Q: What surface of the target does this binder cover? The target is a Nudix hydrolase domain-containing protein, and the design is a 67-residue minibinder.

Target sequence: MPSLERARPPTLIDFVWRMVLRLGYRFARVWWHLRRPRHEGALVAIYVGQSLLLVKSSYRPEWNFPGGSIEPGEAPDAAARRELEEEIGLSSYTLRAVGTVCGSWEGRRDRVHFFELHLDHLPELRLDNREIVAAHLASPEELRDIVLTGAVVDYLGKKLCSQ

Starting binder sequence: GKEILDKLAKEAIKLFIKLYKLEQKEYKTKDVKDYFKLERKIEKIKEKLVNIPFIYFVYLIYYLKNQ

Modelled complex:
């Protein structure tokens, strides 16, 4: 069965911090729409059977795959591995590169490198509790009803370009 | 004006109270489908709530710039 993992309940201070982060994200989106900067990211589609692991950020409504920004000088696969460890505590996995998706879902000119990882079972996750507040192993049926980032929507719609 | 700022403050308090109640309910929810229904409702309220300080800040900058 799919499982839902969530962070501890917010204190009033946690609640205020999460709203401050959301306000900061709002200003960033305004900036991104005005300047249209280039951005590169790496996301990992983690499968258990037909189900996909989704993570929820505190500062936006959309669920995403684990991952994040590629840092200057960092290879996309290195970024993907670093983000898995940082966000959900997974390490020591070999990731398969499956292509990229380009888009402008938040105003930036994004290139997102996708990786796939197939597991027999989902290990214990360690959420970072600051930016990632929940994780869910979502069945294909559930994906219809979950608000997903544009990059993940395009990945599921098979809009990957080969490397 | 002051009337607009007072209205925004009252709306923020209303939304904050509603959000607090919903987040307590979400934490106690065991059913995954119910969780996602609550999560979508909560996200809509969070977006409304964050709009208030955003508008307030934009208005303040406009006022200071036109002094």
């Amino acid at each position: 069965m799919p499982s839902l993992e969530r962070a501890r309940p917010p204190t009033l201070i946690d609640f205020v911090w999460r709203m401050v982060l959301r306000l900061g994200y709002r200003f960033a989106r305004v900036w991104w729409h005005l300047r249209r900067p280039r951005h590169e990211g790496a996301l990992v589609a983690i499968y258990v059977g037909q189900s996909l692991l989704l993570v929820k950020s505190s500062y936006r409504p959309e669920w995403n795959f684990p991952g994040g920004s590629i840092e200057p000088g960092e290879a996309p696969d290195a970024a993907a591995r670093r983000e898995l460890e940082e966000e959900i505590g997974l390490s020591s996995y070999t990731l398969r590169a499956v292509g990229t998706v380009c888009g402008s879902w938040e105003g930036r000119r994004d290139r997102v490198h996708f990786f796939e990882l197939h597991l027999d079972h989902l290990p214990e996750l360690r959420l970072d509790n600051r930016e990632i507040v929940a994780a869910h192993l979502a069945s294909p049926e559930e994906l219809r009803d979950i608000v997903l980032t544009g990059a993940v929507v395009d990945y599921l719609g098979k809009k990957l370009c080969s490397q | 004006g002051k009337e607009i700022l007072d209205k925004l403050a009252k709306e923020a308090i209303k939304l904050f109270i509603k959000l607090y109640k919903l987040e307590q309910k979400e934490y106690k929810t065991k059913d995954v489908k119910d969780y996602f229904k609550l999560e979508r409702k909560i996200e809509k309220i969070k977006e409304k709530l964050v709009n208030i300080p955003f508008i307030y800040f934009v208005y303040l900058i406009y006022y200071l710039k036109n002094q």

A: It covers the target's N-terminal loop, a helix where hydrophobic Phe15, Met19, Leu23 and Phe27 lie beside Arg22 and Arg26, and a patch of strands and loops bearing Lys56, Pro61, Trp63 and His136. The binder's first helix meets the N-terminal loop and Phe15, while its second runs from the patch along the target helix. All structures and binding outcomes here come from computational prediction, not from measurement.

Q: With the starting sequence as the working design, what does Glu23Asn + Glu43Asp do?

A: This variant ranks lower. In the working design, Glu23 on the first helix only grazes the target's Pro10 and Phe15. Glu43 on the second forms salt bridges with the target's Arg22 and Lys56 and rests against its Pro61. Both edits shorten a side chain, and the first also removes a charge. The variant cannot be placed reliably on the target, so its contacts are unknown and neither edit can be singled out.

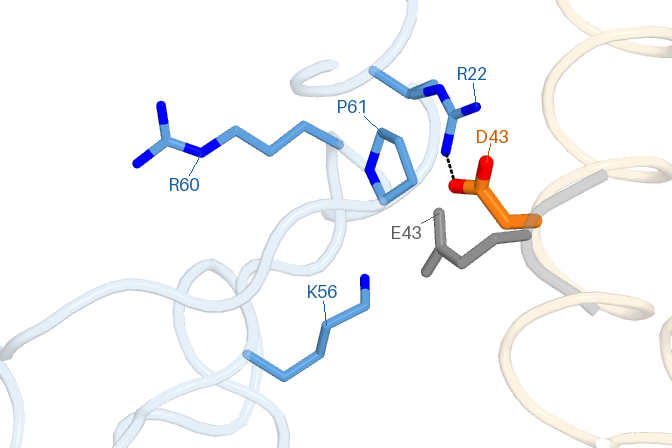
Glu43Asp is shown with the old side chain in gray, the new one in orange, and target residues Arg22, Lys56, Arg60 and Pro61 in blue. These views use one predicted model apiece and draw its polar contacts as dashes; the text goes by what most predictions agree on, which may be fewer bonds.

Q: And Glu43Asp by itself?

A: That is also a predicted loss, again without a dependable model of the complex. Aspartate keeps the negative charge but is one methylene shorter. In this sequence, it may lack the reach to engage the target's Arg22 and Lys56 together.

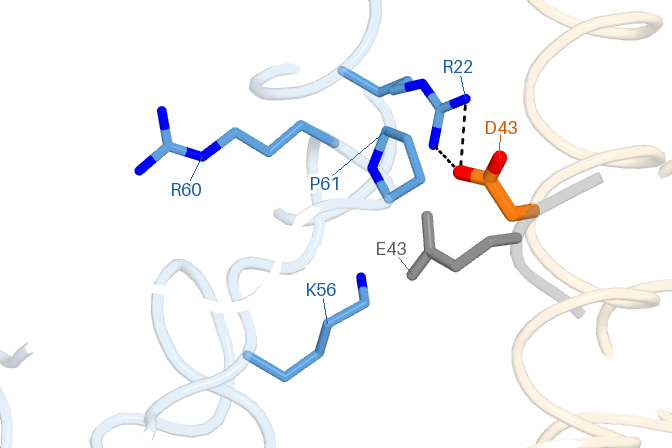
Glu43Asp appears beside the target's Arg22, Lys56, Arg60 and Pro61.

Q: What about Asn51Ile, further along the second helix?

A: It is expected to be a weaker binder. Asn51 hydrogen-bonds to the target's Arg26, which isoleucine's hydrocarbon side chain cannot do. Losing that polar partner is a plausible cause, though how the variant sits is uncertain.

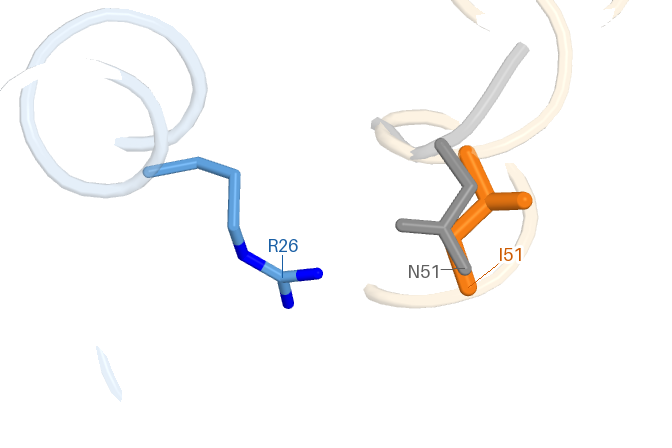
Asn51Ile is drawn with the target's Arg26.

Q: How does Glu43Gln fare?

A: It ranks below the working design. Glutamine has about the length of glutamate and can hydrogen-bond, but it is neutral and cannot form salt bridges with the target's Arg22 and Lys56. This suggests that charge matters here, although there is no trustworthy structure to confirm it.

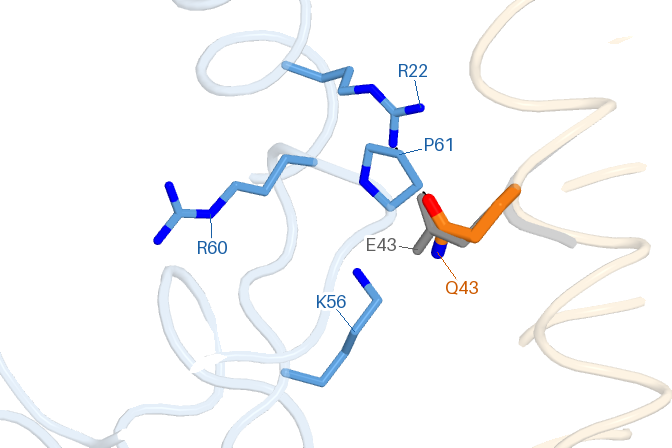
Glu43Gln is shown among target residues Arg22, Lys56, Arg60 and Pro61.

Q: What happens with Pro53Val?

A: It brings a predicted gain and is carried into the working design. Both proline and valine lie against the target's Leu23. Proline, however, has no backbone amide hydrogen and tends to distort a helix, so valine may let the second helix settle more regularly. Contacts shift elsewhere too: the binder's Phe16 reaches the target's Met19, and the binder's Tyr20 meets the target's Leu12 and Phe15, while the binder's Phe57 leaves the target's Phe27.

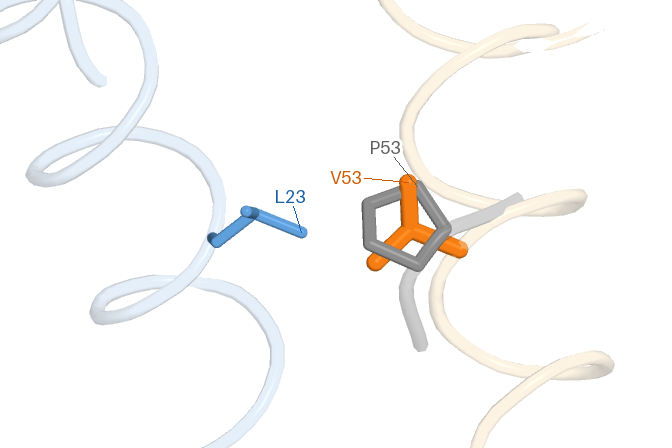
Pro53Val is pictured next to the target's Leu23.

Q: With Val53 in place, what does Glu43Tyr do?

A: The predicted loss is large. A bulky, neutral ring replaces the acid that pairs with the target's Arg22 and Lys56. No reliable bound arrangement emerges, but crowding on top of the missing charge could explain why the drop is steeper than with glutamine.

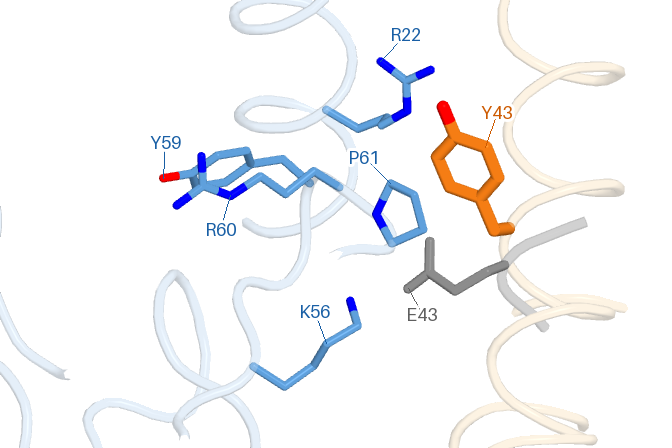
Glu43Tyr is shown with the target's Arg22, Lys56, Tyr59, Arg60 and Pro61.

Q: What about Lys46Ala, about a helical turn away?

A: This variant is expected to be a stronger binder, and it becomes the working design. Lys46 lies against the target's Met19 and Arg22, putting its positive charge close to the arginine's. Alanine still touches Arg22 and probably helps by removing that repulsion. The binder's Tyr27 also picks up the target's Pro10, while the binder's Glu47 gives up its salt bridge to Arg22.

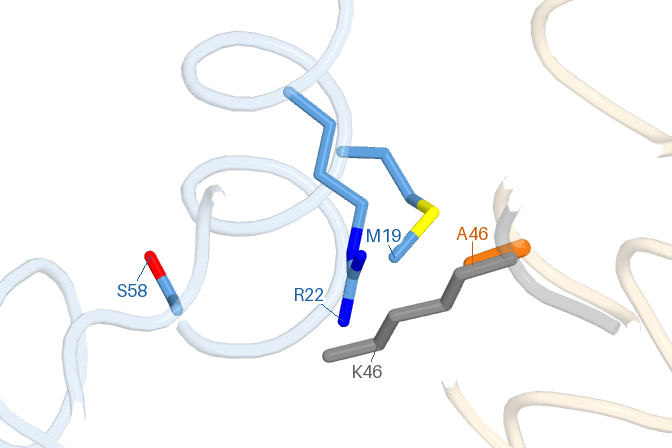
Lys46Ala appears with target residues Met19, Arg22 and Ser58.

Q: Back on the first helix, how does Glu23Ile compare?

A: It ranks lower. In the current working design, Glu23 touches the target's Phe15 and forms a salt bridge with its Arg18. Isoleucine keeps the Phe15 contact and adds the target's Pro10, but cannot pair with the arginine. The lost salt bridge seems to outweigh the extra hydrophobic contact, even though the binder's Glu47 regains its link to the target's Arg22.

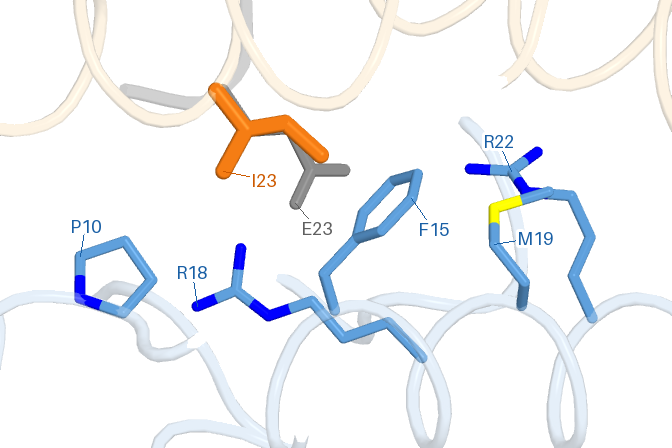
Glu23Ile is drawn near the target's Pro10, Phe15, Arg18, Met19 and Arg22.

Q: What comes of Val50Ser + Asn51Asp?

A: Weaker binding is predicted. Val50 nestles against the target's Leu23 and Arg26, whereas the small, polar serine hardly reaches them. Asp51 turns the hydrogen bond with Arg26 into a salt bridge, but the binder's Glu47 loses its own bridge to that arginine. The variant may be giving up hydrophobic packing merely to swap one ion pair for another, though this comparison cannot separate the edits.

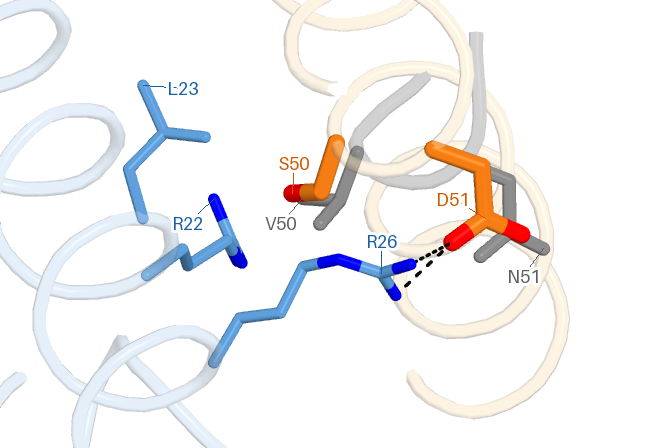
Val50Ser + Asn51Asp is shown with the target's Arg22, Leu23 and Arg26.

Q: And Phe16Met + Glu43Asp?

A: The pair gives a large predicted gain, and both edits join the working design. Phe16 lies against the target's Phe15 and Met19, while Met16 only brushes Phe15. Asp43 keeps the salt bridge to the target's Lys56 and the contact with its Pro61, but no longer pairs with its Arg22. The binder's Glu23 now bridges to Arg22 and also leans on the target's Arg18, while the binder's Tyr27 loses the target's Pro10.

The edited residues' own contacts do not explain the gain. Perhaps replacing the rigid ring lets the first helix settle so that Glu23 can serve Arg22. Glu43Asp alone ranks lower in the starting sequence, but Val53 and Ala46 are now present too, so neither edit can take the credit by itself.

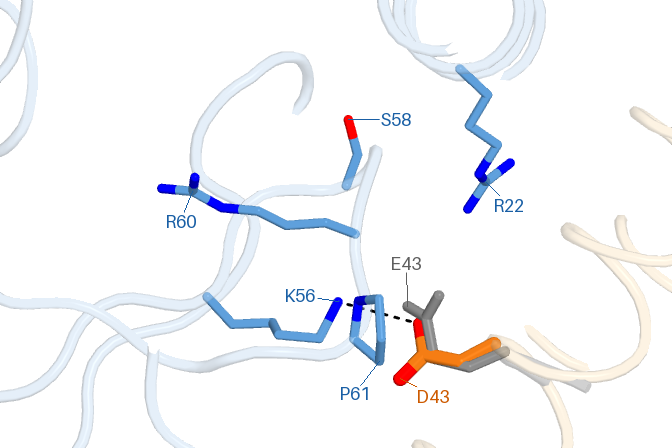
Glu43Asp is pictured with target residues Arg22, Lys56, Ser58, Arg60 and Pro61.

Q: What does Leu19Tyr do to this working design?

A: It ranks far lower. Leu19, on the first helix, sits against the target's Phe15. Tyrosine keeps that contact and adds the target's Met19, and the binder's Asp43 gains a salt bridge to the target's Arg22. However, the binder's Tyr20 comes away from the target's Leu12, and the binder's Glu23 no longer rests against the target's Phe15 and Arg18. The larger ring appears to make its new contact at its neighbours' expense.

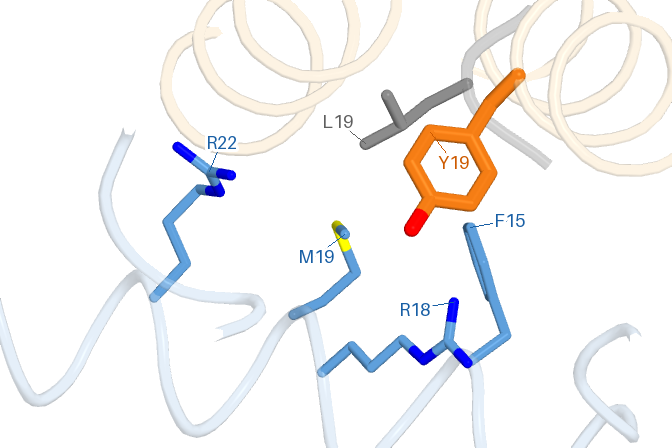
Leu19Tyr appears beside the target's Phe15, Arg18, Met19 and Arg22.

Q: How about Glu39Pro, in the second helix?

A: The result is a predicted loss. Glu39 lies along the target's Lys56 and forms a salt bridge with it, while proline makes no consistent contact with the target. Proline may also bend the helix, which would fit the more distant changes: the binder's Gln24 loses its packing against the target's Pro10, and the binder's Glu26 and Tyr27 lose, respectively, a backbone hydrogen bond and packing with the target's Arg6.

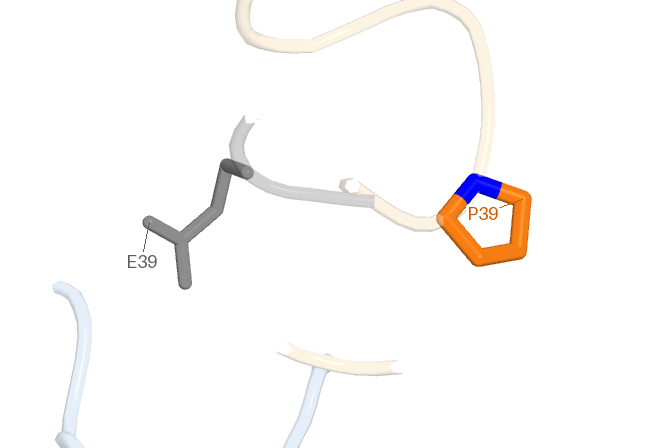
Glu39Pro is shown with the old binder overlaid on the new pose, with no target residue near enough to be drawn.

Q: What does Asn51Asp do alone?

A: Predicted binding is essentially unchanged, and the working design keeps Asn51. The hydrogen bond to the target's Arg26 becomes a salt bridge with no evident benefit, so a polar partner may be all that is needed. This also points to Val50Ser as the likelier cause of the loss in Val50Ser + Asn51Asp, although the working design has changed since then.

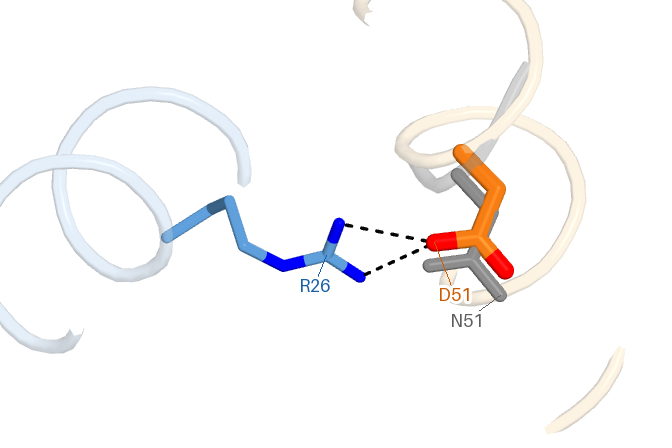
Asn51Asp is drawn beside the target's Arg26.

Q: What is the effect of Tyr20Met?

A: The variant is expected to bind more weakly. Tyr20, on the first helix, spans the target's Leu12 and Phe15, but methionine reaches only Phe15. The binder's Glu23 also slips off Phe15, although the binder's Tyr27 regains the target's Pro10. A broad ring probably covers this hydrophobic spot better than a narrow, flexible chain.

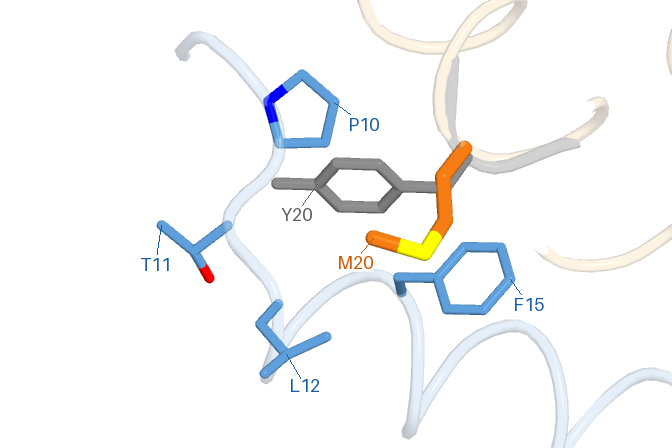
Tyr20Met is shown with target residues Pro10, Thr11, Leu12 and Phe15.

Q: And Leu19Ala + Glu26Phe?

A: This pair is expected to make a much weaker binder. Alanine removes most of the side chain that meets the target's Phe15. Glu26 has a backbone hydrogen bond with the target's Arg6, and phenylalanine would put a bulky, uncharged ring near that arginine. Either edit could be responsible, and the modelled complex is too uncertain to show new contacts.

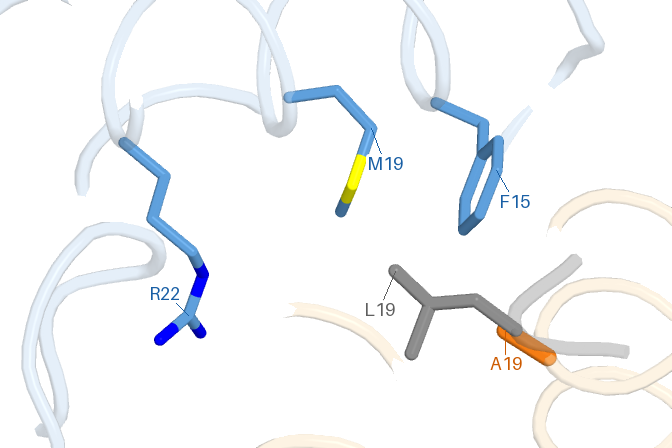
Leu19Ala is pictured near the target's Phe15, Met19 and Arg22.

Q: How does Gln24Gly + Glu47Tyr turn out?

A: It ranks lower than the working design. Gln24 rests on the target's Pro10 and hydrogen-bonds to its backbone, whereas glycine scarcely touches it and generally makes helices less stable. Glu47 forms a salt bridge with the target's Arg26, while tyrosine finds no lasting partner. The binder's Tyr27 does regain Pro10, but both edits remove a polar interaction, and their shares of the loss are unknown.

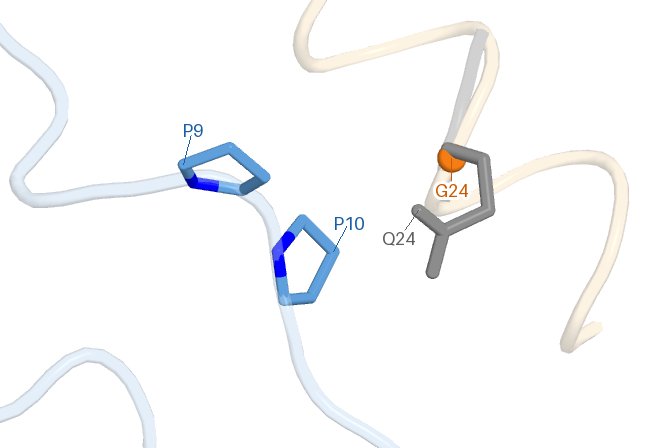
Gln24Gly appears with the target's Pro9 and Pro10.

Q: Which design ranks highest overall?

A: The one carrying Phe16Met + Glu43Asp + Lys46Ala + Pro53Val. It ranks far above the start, and its interface is predicted with confidence.

Final binder sequence: GKEILDKLAKEAIKLMIKLYKLEQKEYKTKDVKDYFKLERKIDKIAEKLVNIVFIYFVYLIYYLKNQ

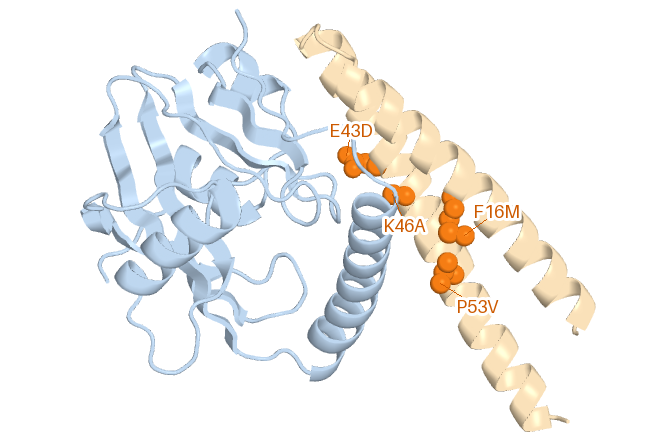
The whole final complex is shown with the target in pale blue, the binder in pale orange, and the side chains that differ from the start as orange spheres.

Q: So what does this target want from a binder?

A: The predictions favor well-fitted hydrophobic side chains along the target helix. The binder's Leu19 and Tyr20 cover the target's Leu12 and Phe15 between them, and the binder's Leu49, Val50, Val53 and Phe54 follow the target's Met19, Leu23 and Phe27. The binder's Val32, Tyr35 and Phe36 cover the area around the target's Trp63 and His136, though no variant tests them.

They also favor acidic or polar partners for the target's positive charges: binder Glu23 for Arg18 and Arg22, binder Glu39 and an acid at 43 for Lys56, and binder Glu47 with asparagine or aspartate at 51 for Arg26. Which acid suits position 43 seems to depend on the rest of the binder. The target's N-terminal loop is held by the binder's Gln24 and by backbone hydrogen bonds involving binder positions 26, 27 and 29.

The predictions argue against a positive charge at binder position 46, a neutral residue at 43, tyrosine at 19, isoleucine at 23 or 51, and proline within the second helix. A new contact is best judged together with whatever it displaces.